The target is a DUF4376 domain-containing protein from Clostridium, and the sequence shown may be only one domain of it. The binder is a minibinder of 64 residues, built from three helices. No assay stands behind any of this: the structures and the effects on binding are all computed by models.

Target sequence: MMKATVKFDKESQKWVIDVETEDREVIPVGHTIEESIGLFKICKWDSKEQAEEWIKARPDILTLVDKNTGNRMKVYFDGNYEWYASPWELEKTREWVIKNYQLDDDFELEKCDLDNGCMWYETTDRKDIEELSGNDEQCKGGIGDLRRGIEDKSIVEKIMTFREVLEIQGYSKEPYIIATTNC

Starting design: PMTLDEAERELLKLAKESASLEEFQRELRDFWRIIEADGALSEEERNDLMAFAFIVLLRRMRRR

Modelled complex:
Amino acid sequence: MMKATVKFDKESQKWVIDVETEDREVIPVGHTIEESIGLFKICKWDSKEQAEEWIKARPDILTLVDKNTGNRMKVYFDGNYEWYASPWELEKTREWVIKNYQLDDDFELEKCDLDNGCMWYETTDRKDIEELSGNDEQCKGGIGDLRRGIEDKSIVEKIMTFREVLEIQGYSKEPYIIATTNC
Amino acid sequence: PMTLDEAERELLKLAKESASLEEFQRELRDFWRIIEADGALSEEERNDLMAFAFIVLLRRMRRR
């Protein structure tokens, strides 16, 4: 029985399956094993659900392991410039942030709705890149809007919800700054 | 014209009946050429089949 984990591949903007061998080696499904075979390439699925369904259809061979995922993360805003992603509730997160950044005791956080809160995030999706075309920016600053990176115009950014960004970045055992307006 | 289910069963049969890993690898390459030439499977189905072939190969490699 091999353990299988689904993860997002940022480069392809698709989902891949990692399997753990009995030797504890973790390899992506479709990885080239021997050059002489020459037929394998890393397999990709369009959605997390499709990859999970593929694993679940083969319960005699594979066990889906729910690794640390971003769906257990929360986002908190400081009212000013920074958003923190965190695995903890508000007060524990606040105490950690105060200690870690040596802030005043009057520092406050408020919880963000993961589906209404959004941020610019790099996209490598070919459709997004082609949709932006030669423009520096497209749309009104809503979810799904596109722009070229401010510091690197070869990068395309998309407004994504915090839920979408957390799904890409995954679980963290400690809080971190997920977004900032203070450049 | 082969369905995805039929193709997966054939892969299991090839792995079970091959006398050696080297023989299985040759049969797998030949089988894949047949799948590509047949064209009956969609791109999505070929991706699923390749994933399954990979898993079957990993298991076969352990059997010796």

The site on the target is largely greasy. I27, P28, V29, I33, I37, L39 and F40 supply much of the hydrophobic surface, with M2, I61 and L62 adding more. Two tryptophans, W45 and W54, bring large aromatic faces, while E22, K41, K44 and R58 add charge. The starting design meets this surface mostly with helix 3, from N47 to R62. Helix 2 contributes Q25, L28, R29 and W32, and helix 1 contributes E8. Each trial below changes the reference, meaning the best design so far, and is judged against it.

Q: What happens to the starting design when helix 3 takes E44R/N47K/F52N together?

A: The predicted effect is strongly negative, so the starting design remains the reference. The old N47 packs against the target's C43 and its side chain hydrogen-bonds to the backbone of K44. K47 still packs there, and on W45, but the hydrogen bond is gone. F52 packs on R58, whereas N52 hardly meets it. D48 also loses its hydrogen bonds to W45 and W54, and A51 its packing on C43. R44, like E44, has no steady contact. Added positive charge near K44 may contribute, but the trial cannot separate the three edits.

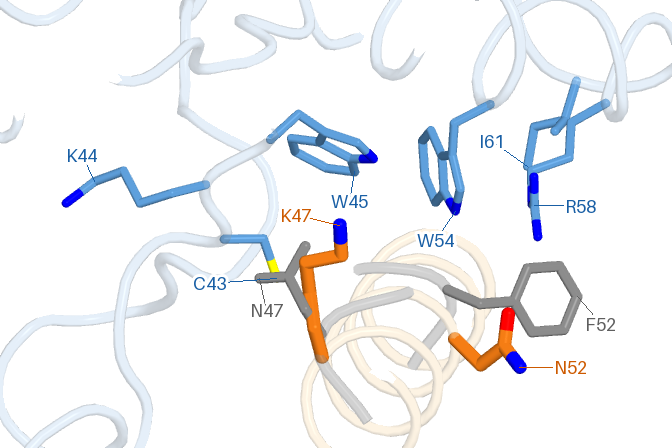
Close-up of N47K/F52N, with old side chains in gray, new ones in orange and target residues C43, K44, W45, W54, R58 and I61 in blue. Only one of the repeated predictions is pictured each time, with dashes for its possible hydrogen bonds; the text follows the consensus of the predictions, so the two can differ.

Q: On helix 2, how does L28I compare with the starting leucine?

A: It scores level with the reference, which stays in place. L28 packs on the target's F40; I28 makes only slight contact, and with L39 instead. Elsewhere, the binder's I55 gains packing on W54 and L62. Leucine and isoleucine are equally greasy and nearly the same size, which probably explains why the swap is tolerated.

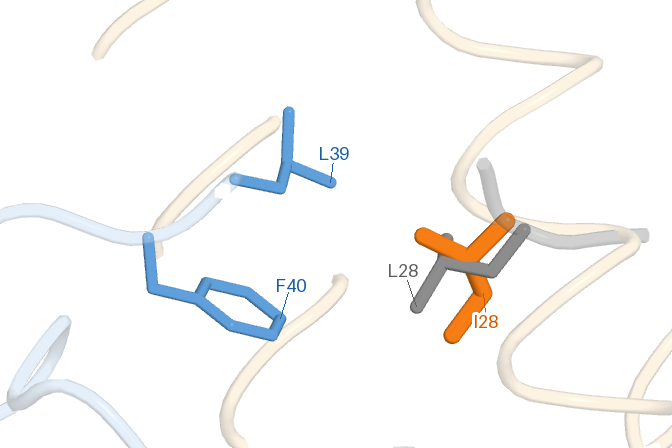
Close-up of L28I beside target residues L39 and F40.

Q: F52 sits on helix 3. What does F52Y do?

A: It is predicted to be tolerated, with no clear change in affinity, and the reference stands. Both F52 and Y52 pack on the target's R58. Around them, I55 gains packing on W54, while L28 loses F40 and the backbone of D48 loses its hydrogen bond to W54. Tyrosine keeps the aromatic ring, so the match with R58 plausibly survives the extra hydroxyl.

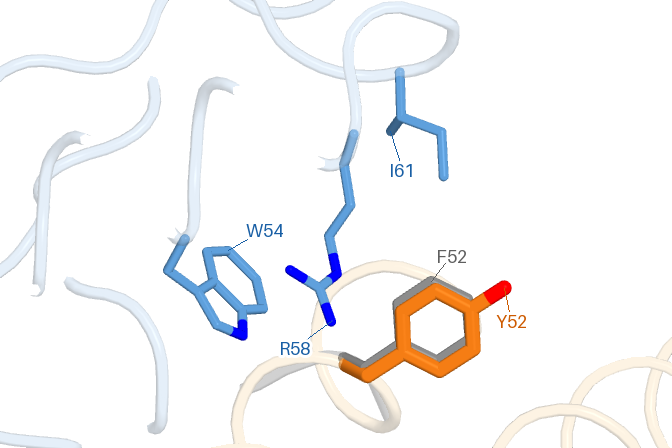
Close-up of F52Y beside target residues W54, R58 and I61.

Q: What if the isoleucine at 55, also on helix 3, is trimmed by one carbon with I55V?

A: This edit outperforms the reference in silico, so I55V is carried forward. I55 packs on the target's M2, while V55 packs on W54, I61 and L62. One contact is lost elsewhere, that of L28 with F40. Valine is still greasy but slightly smaller, and it may simply fit this hydrophobic pocket better.

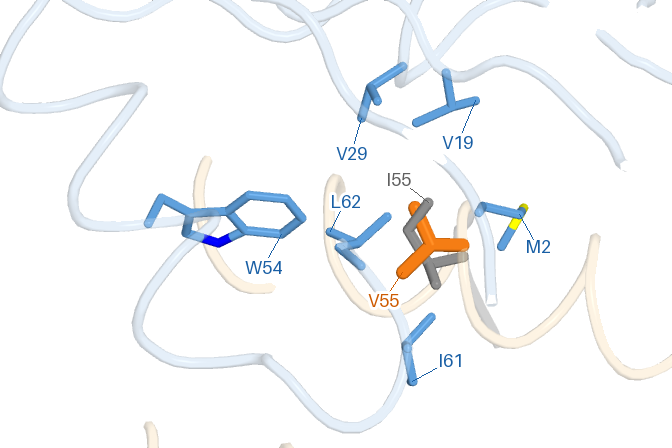
Close-up of I55V beside target residues M2, V19, V29, W54, I61 and L62.

Q: With V55 in place, does L28I behave any differently?

A: No real difference is predicted: the variant scores about the same as the new reference, which is kept. L28 now packs on the target's L39, and I28 only grazes it. Further along, L58 and R62 gain packing on T21, and R62 gains a salt bridge with E25 but gives up its packing on E22. As before, swapping one greasy side chain for a close relative seems to matter little here.

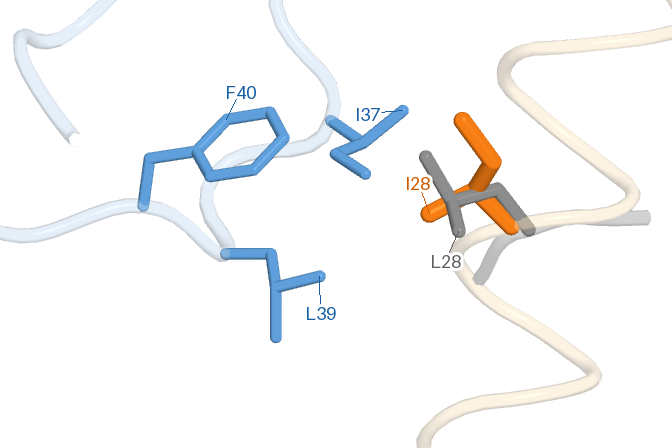
Close-up of L28I, on the design carrying V55, beside target residues I37, L39 and F40.

Q: What does R59P do, late in helix 3?

A: It is predicted to be severely damaging, and the reference holds. R59 packs on the target's I61. For P59 the model offers no placement it trusts, so no new contacts can be read. The likely cause is the backbone: proline disrupts helices, and this helix carries most of the interface.

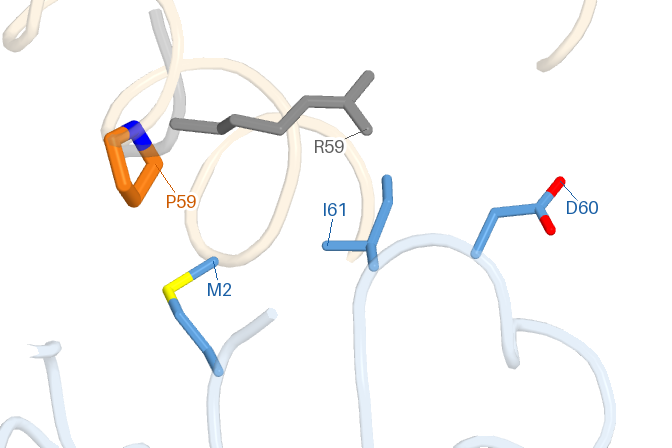
Close-up of R59P, with the variant laid onto the earlier design's pose, beside target residues M2, D60 and I61.

Q: How does the triple edit L12M/F54I/R59D fare, with one change on helix 1 and two on helix 3?

A: It falls far below the reference in silico and is not kept. F54 is the binder's most connected residue, packing on the target's I27, P28, V29, G30, H31, I33 and F40. R59 packs on I61, and L12 has only slight contact there. The variant's pose is too uncertain to show what replaces them. Losing the large aromatic ring at 54 is a plausible factor, but nothing here isolates it from the other two edits.

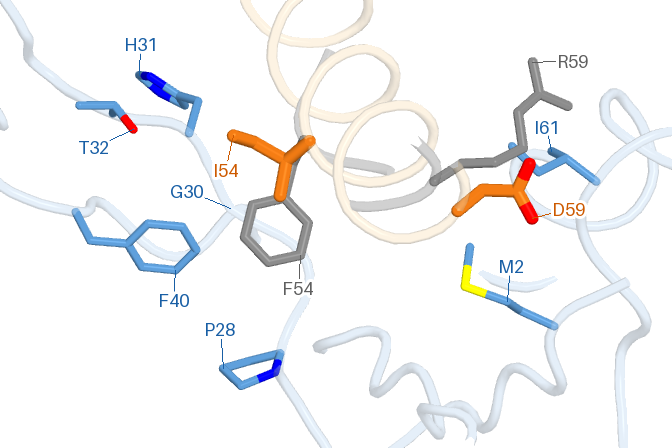
Close-up of F54I/R59D beside target residues M2, P28, G30, H31, T32, F40 and I61.

Q: What is the effect of R29T/D48V/A51V, one edit on helix 2 and two on helix 3?

A: Predicted affinity drops sharply, and the reference is unchanged. R29 packs on the target's I37. D48 hydrogen-bonds to W45, bonds to W54 through its own backbone, and packs on W54 as well. A51 packs on C43, W45 and W54. No reliable pose comes back for the variant. Valine's side chain cannot form hydrogen bonds, so D48V may remove a useful one, though the blame cannot be divided among the three.

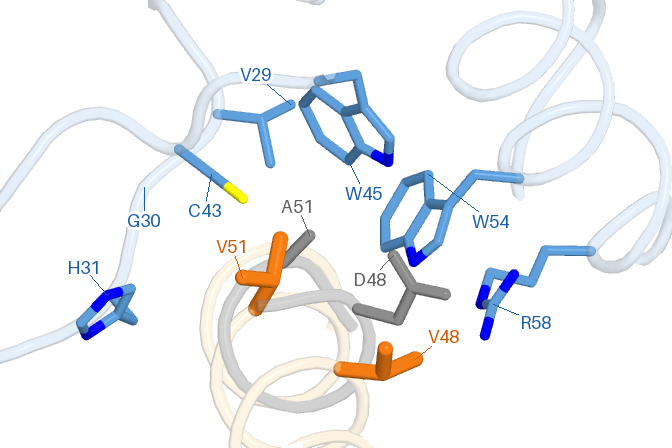
Close-up of D48V/A51V beside target residues V29, G30, H31, C43, W45, W54 and R58.

Q: What if R29 on helix 2 keeps its charge but changes shape, as R29K?

A: The score barely moves, and the reference stays. R29 packs on the target's I37. K29 does too, and its side chain adds a hydrogen bond to the backbone of S36. Both residues are long and positively charged, which probably makes them interchangeable here; the extra hydrogen bond brings no clear predicted gain.

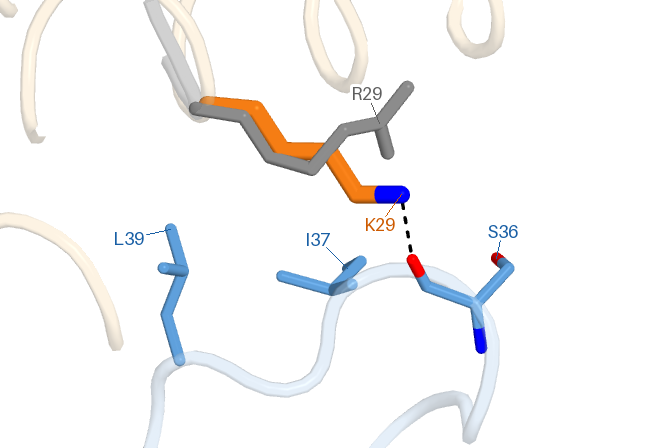
Close-up of R29K beside target residues S36, I37 and L39.

Q: What follows from L4D/A51F/V55R, one edit on helix 1 and two on helix 3?

A: The variant underperforms badly in silico, leaving the reference as it was. L4 has no steady contact with the target. A51 packs on C43, W45 and W54, and V55 on W54, I61 and L62. The model cannot settle on a pose for the new side chains. Putting a charged arginine among greasy residues at 55 is a likely problem, but so is a bulky ring at 51, and this trial cannot tell them apart.

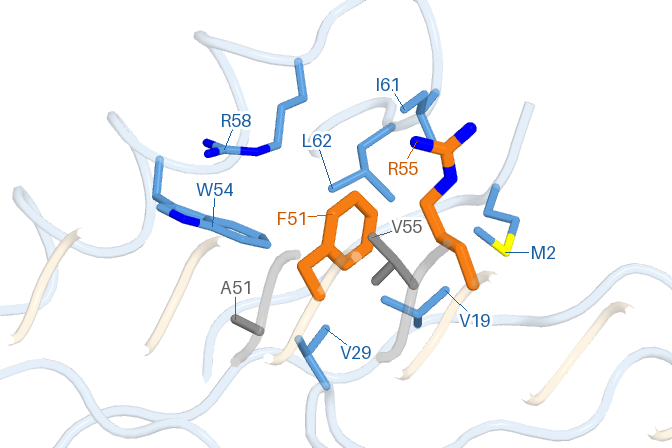
Close-up of A51F/V55R beside target residues M2, V19, V29, W54, R58, I61 and L62.

Q: And A51F by itself?

A: On its own, the edit is still predicted to be highly damaging, and the reference remains. A51 packs closely on the target's C43, W45 and W54, and with F51 no dependable pose is found. Phenylalanine is far larger than alanine, so the probable reason is lack of room. This makes A51F sufficient to explain the previous trial's drop, without clearing L4D or V55R.

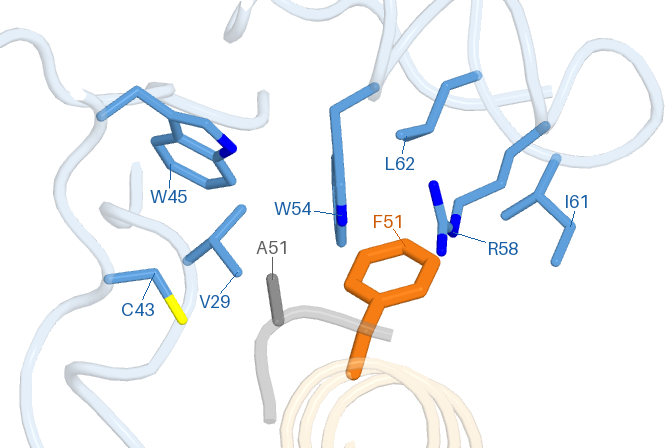
Close-up of A51F beside target residues V29, C43, W45, W54, R58, I61 and L62.

Q: D48E keeps the negative charge on helix 3 and lengthens the side chain by one carbon. Does that matter?

A: It does: the edit is expected to reduce affinity, and the reference stays. D48 hydrogen-bonds to the target's W45, and to W54 through its backbone, while packing on W54. E48 keeps no steady contact at all, and nearby A53 loses its packing on F40. Since the charge is the same, the added length is the likely culprit.

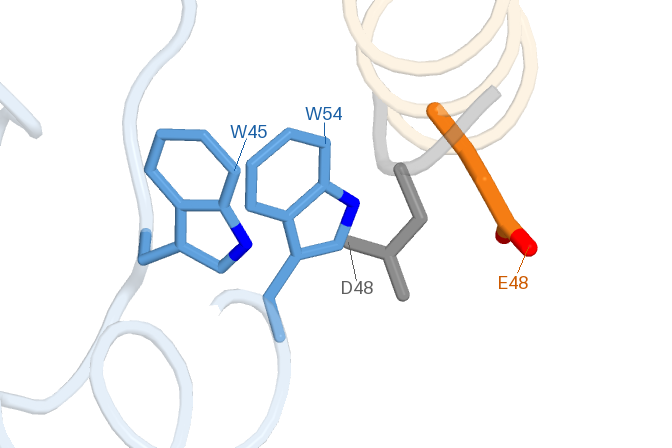
Close-up of D48E beside target residues W45 and W54.

Q: What does L28I/E44Q/R62A do, with one edit on helix 2 and two on helix 3?

A: The combination scores above the reference and replaces it, so all three edits are carried forward. L28 packs on the target's L39, which I28 only brushes. E44 has no steady contact; Q44 lightly meets K44 and W45. R62 packs on E22 and forms a salt bridge with it, while A62 keeps only the packing. These contacts do not explain the gain. L28I alone was neutral on this same background, so E44Q, R62A or the combination probably matters more.

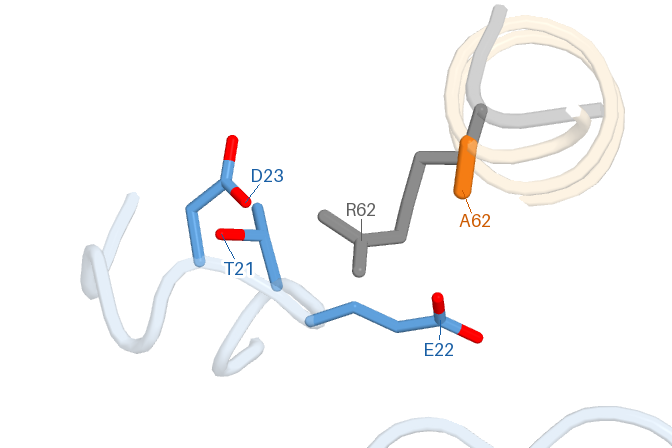
Close-up of R62A beside target residues T21, E22 and D23.

Q: How does the new reference respond to E8K/W32D/A51Y, one edit on each helix?

A: The predicted effect is heavily negative, and the reference is retained. E8 forms a salt bridge with the target's R58, W32 packs on L39, and A51 packs on C43, W45 and W54. The variant yields no pose worth reading. K8 would put positive charge near R58, and Y51 is bulky where A51F alone already failed in silico. Either could contribute, as could W32D.

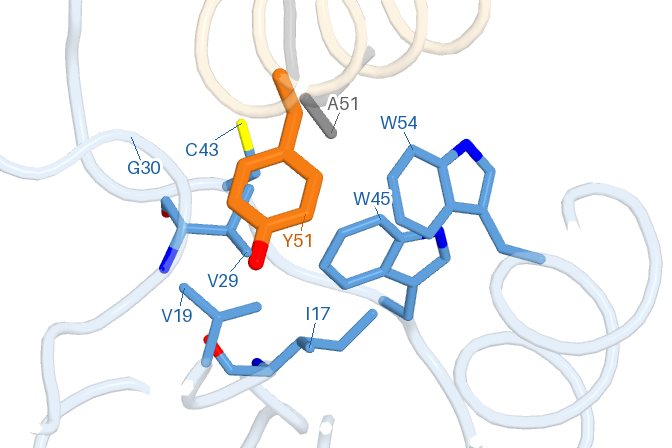
Close-up of A51Y, with the variant laid onto the earlier design's pose, beside target residues I17, V19, V29, G30, C43, W45 and W54.

Q: What does R26L change on helix 2?

A: Very little: it scores on a par with the reference, which is kept. R26 has no steady contact with the target, and L26 only skims I37. With so little touching the target either before or after, a neutral prediction is unsurprising.

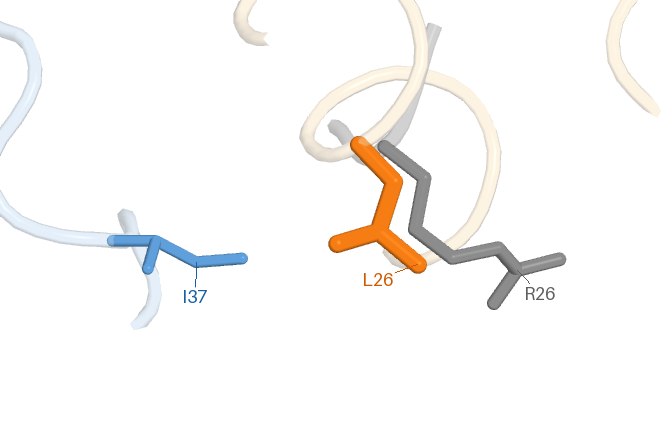
Close-up of R26L beside target residue I37.

Q: And S20T, in a loop of the binder?

A: The edit is predicted to be neutral, so the reference stays. Neither S20 nor T20 has a steady contact with the target. V55 gains packing on L62, but the score does not follow. Serine and threonine are both small and polar, so little change would be expected.

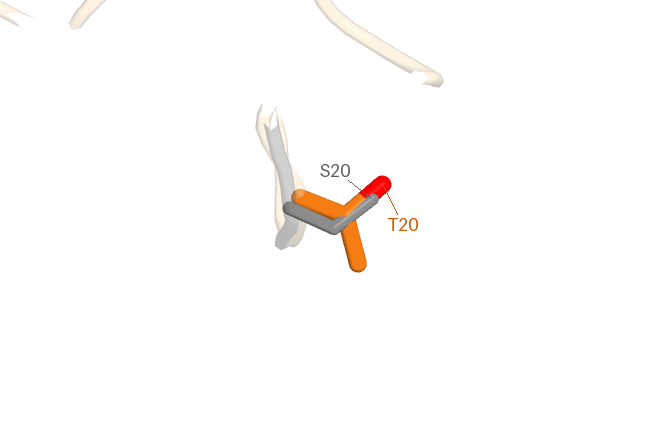
Close-up of S20T, where no target residue is close enough to be drawn.

The overall best is therefore the starting design with L28I/E44Q/I55V/R62A, which is predicted to bind better than the start.

Final design: PMTLDEAERELLKLAKESASLEEFQREIRDFWRIIEADGALSEQERNDLMAFAFVVLLRRMARR

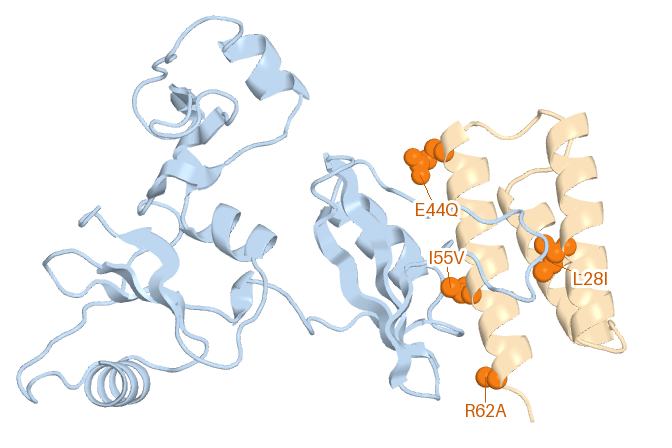
The whole final complex, with the target in pale blue, the binder in pale orange and the side chains that differ from the start as orange spheres.

What does this target want from a binder? The predictions favor an intact helix 3 laid along the greasy site. Position 51 needs a small side chain: A51F alone is badly damaging, and the trials with valine or tyrosine there also fail, though alongside other edits. Position 48 favors aspartate for W45 and W54, since even glutamate scores worse. Position 55 favors a compact greasy residue, with valine ahead of isoleucine. Position 52 accepts phenylalanine or tyrosine against R58.

F54 fills the broadest hydrophobic patch and looks worth keeping, although its replacement was never tried alone. The same caution covers N47, E8 and W32. On helix 2, position 28 takes leucine or isoleucine, and position 29 takes arginine or lysine beside I37. The salt bridge from position 62 to E22 seems dispensable, at least in the combination that removed it.

What to avoid, on these predictions, is bulk at 51 and proline at 59. Charge at 55 and lost polar contacts around 47 and 48 are also best avoided, with less certainty where edits came together.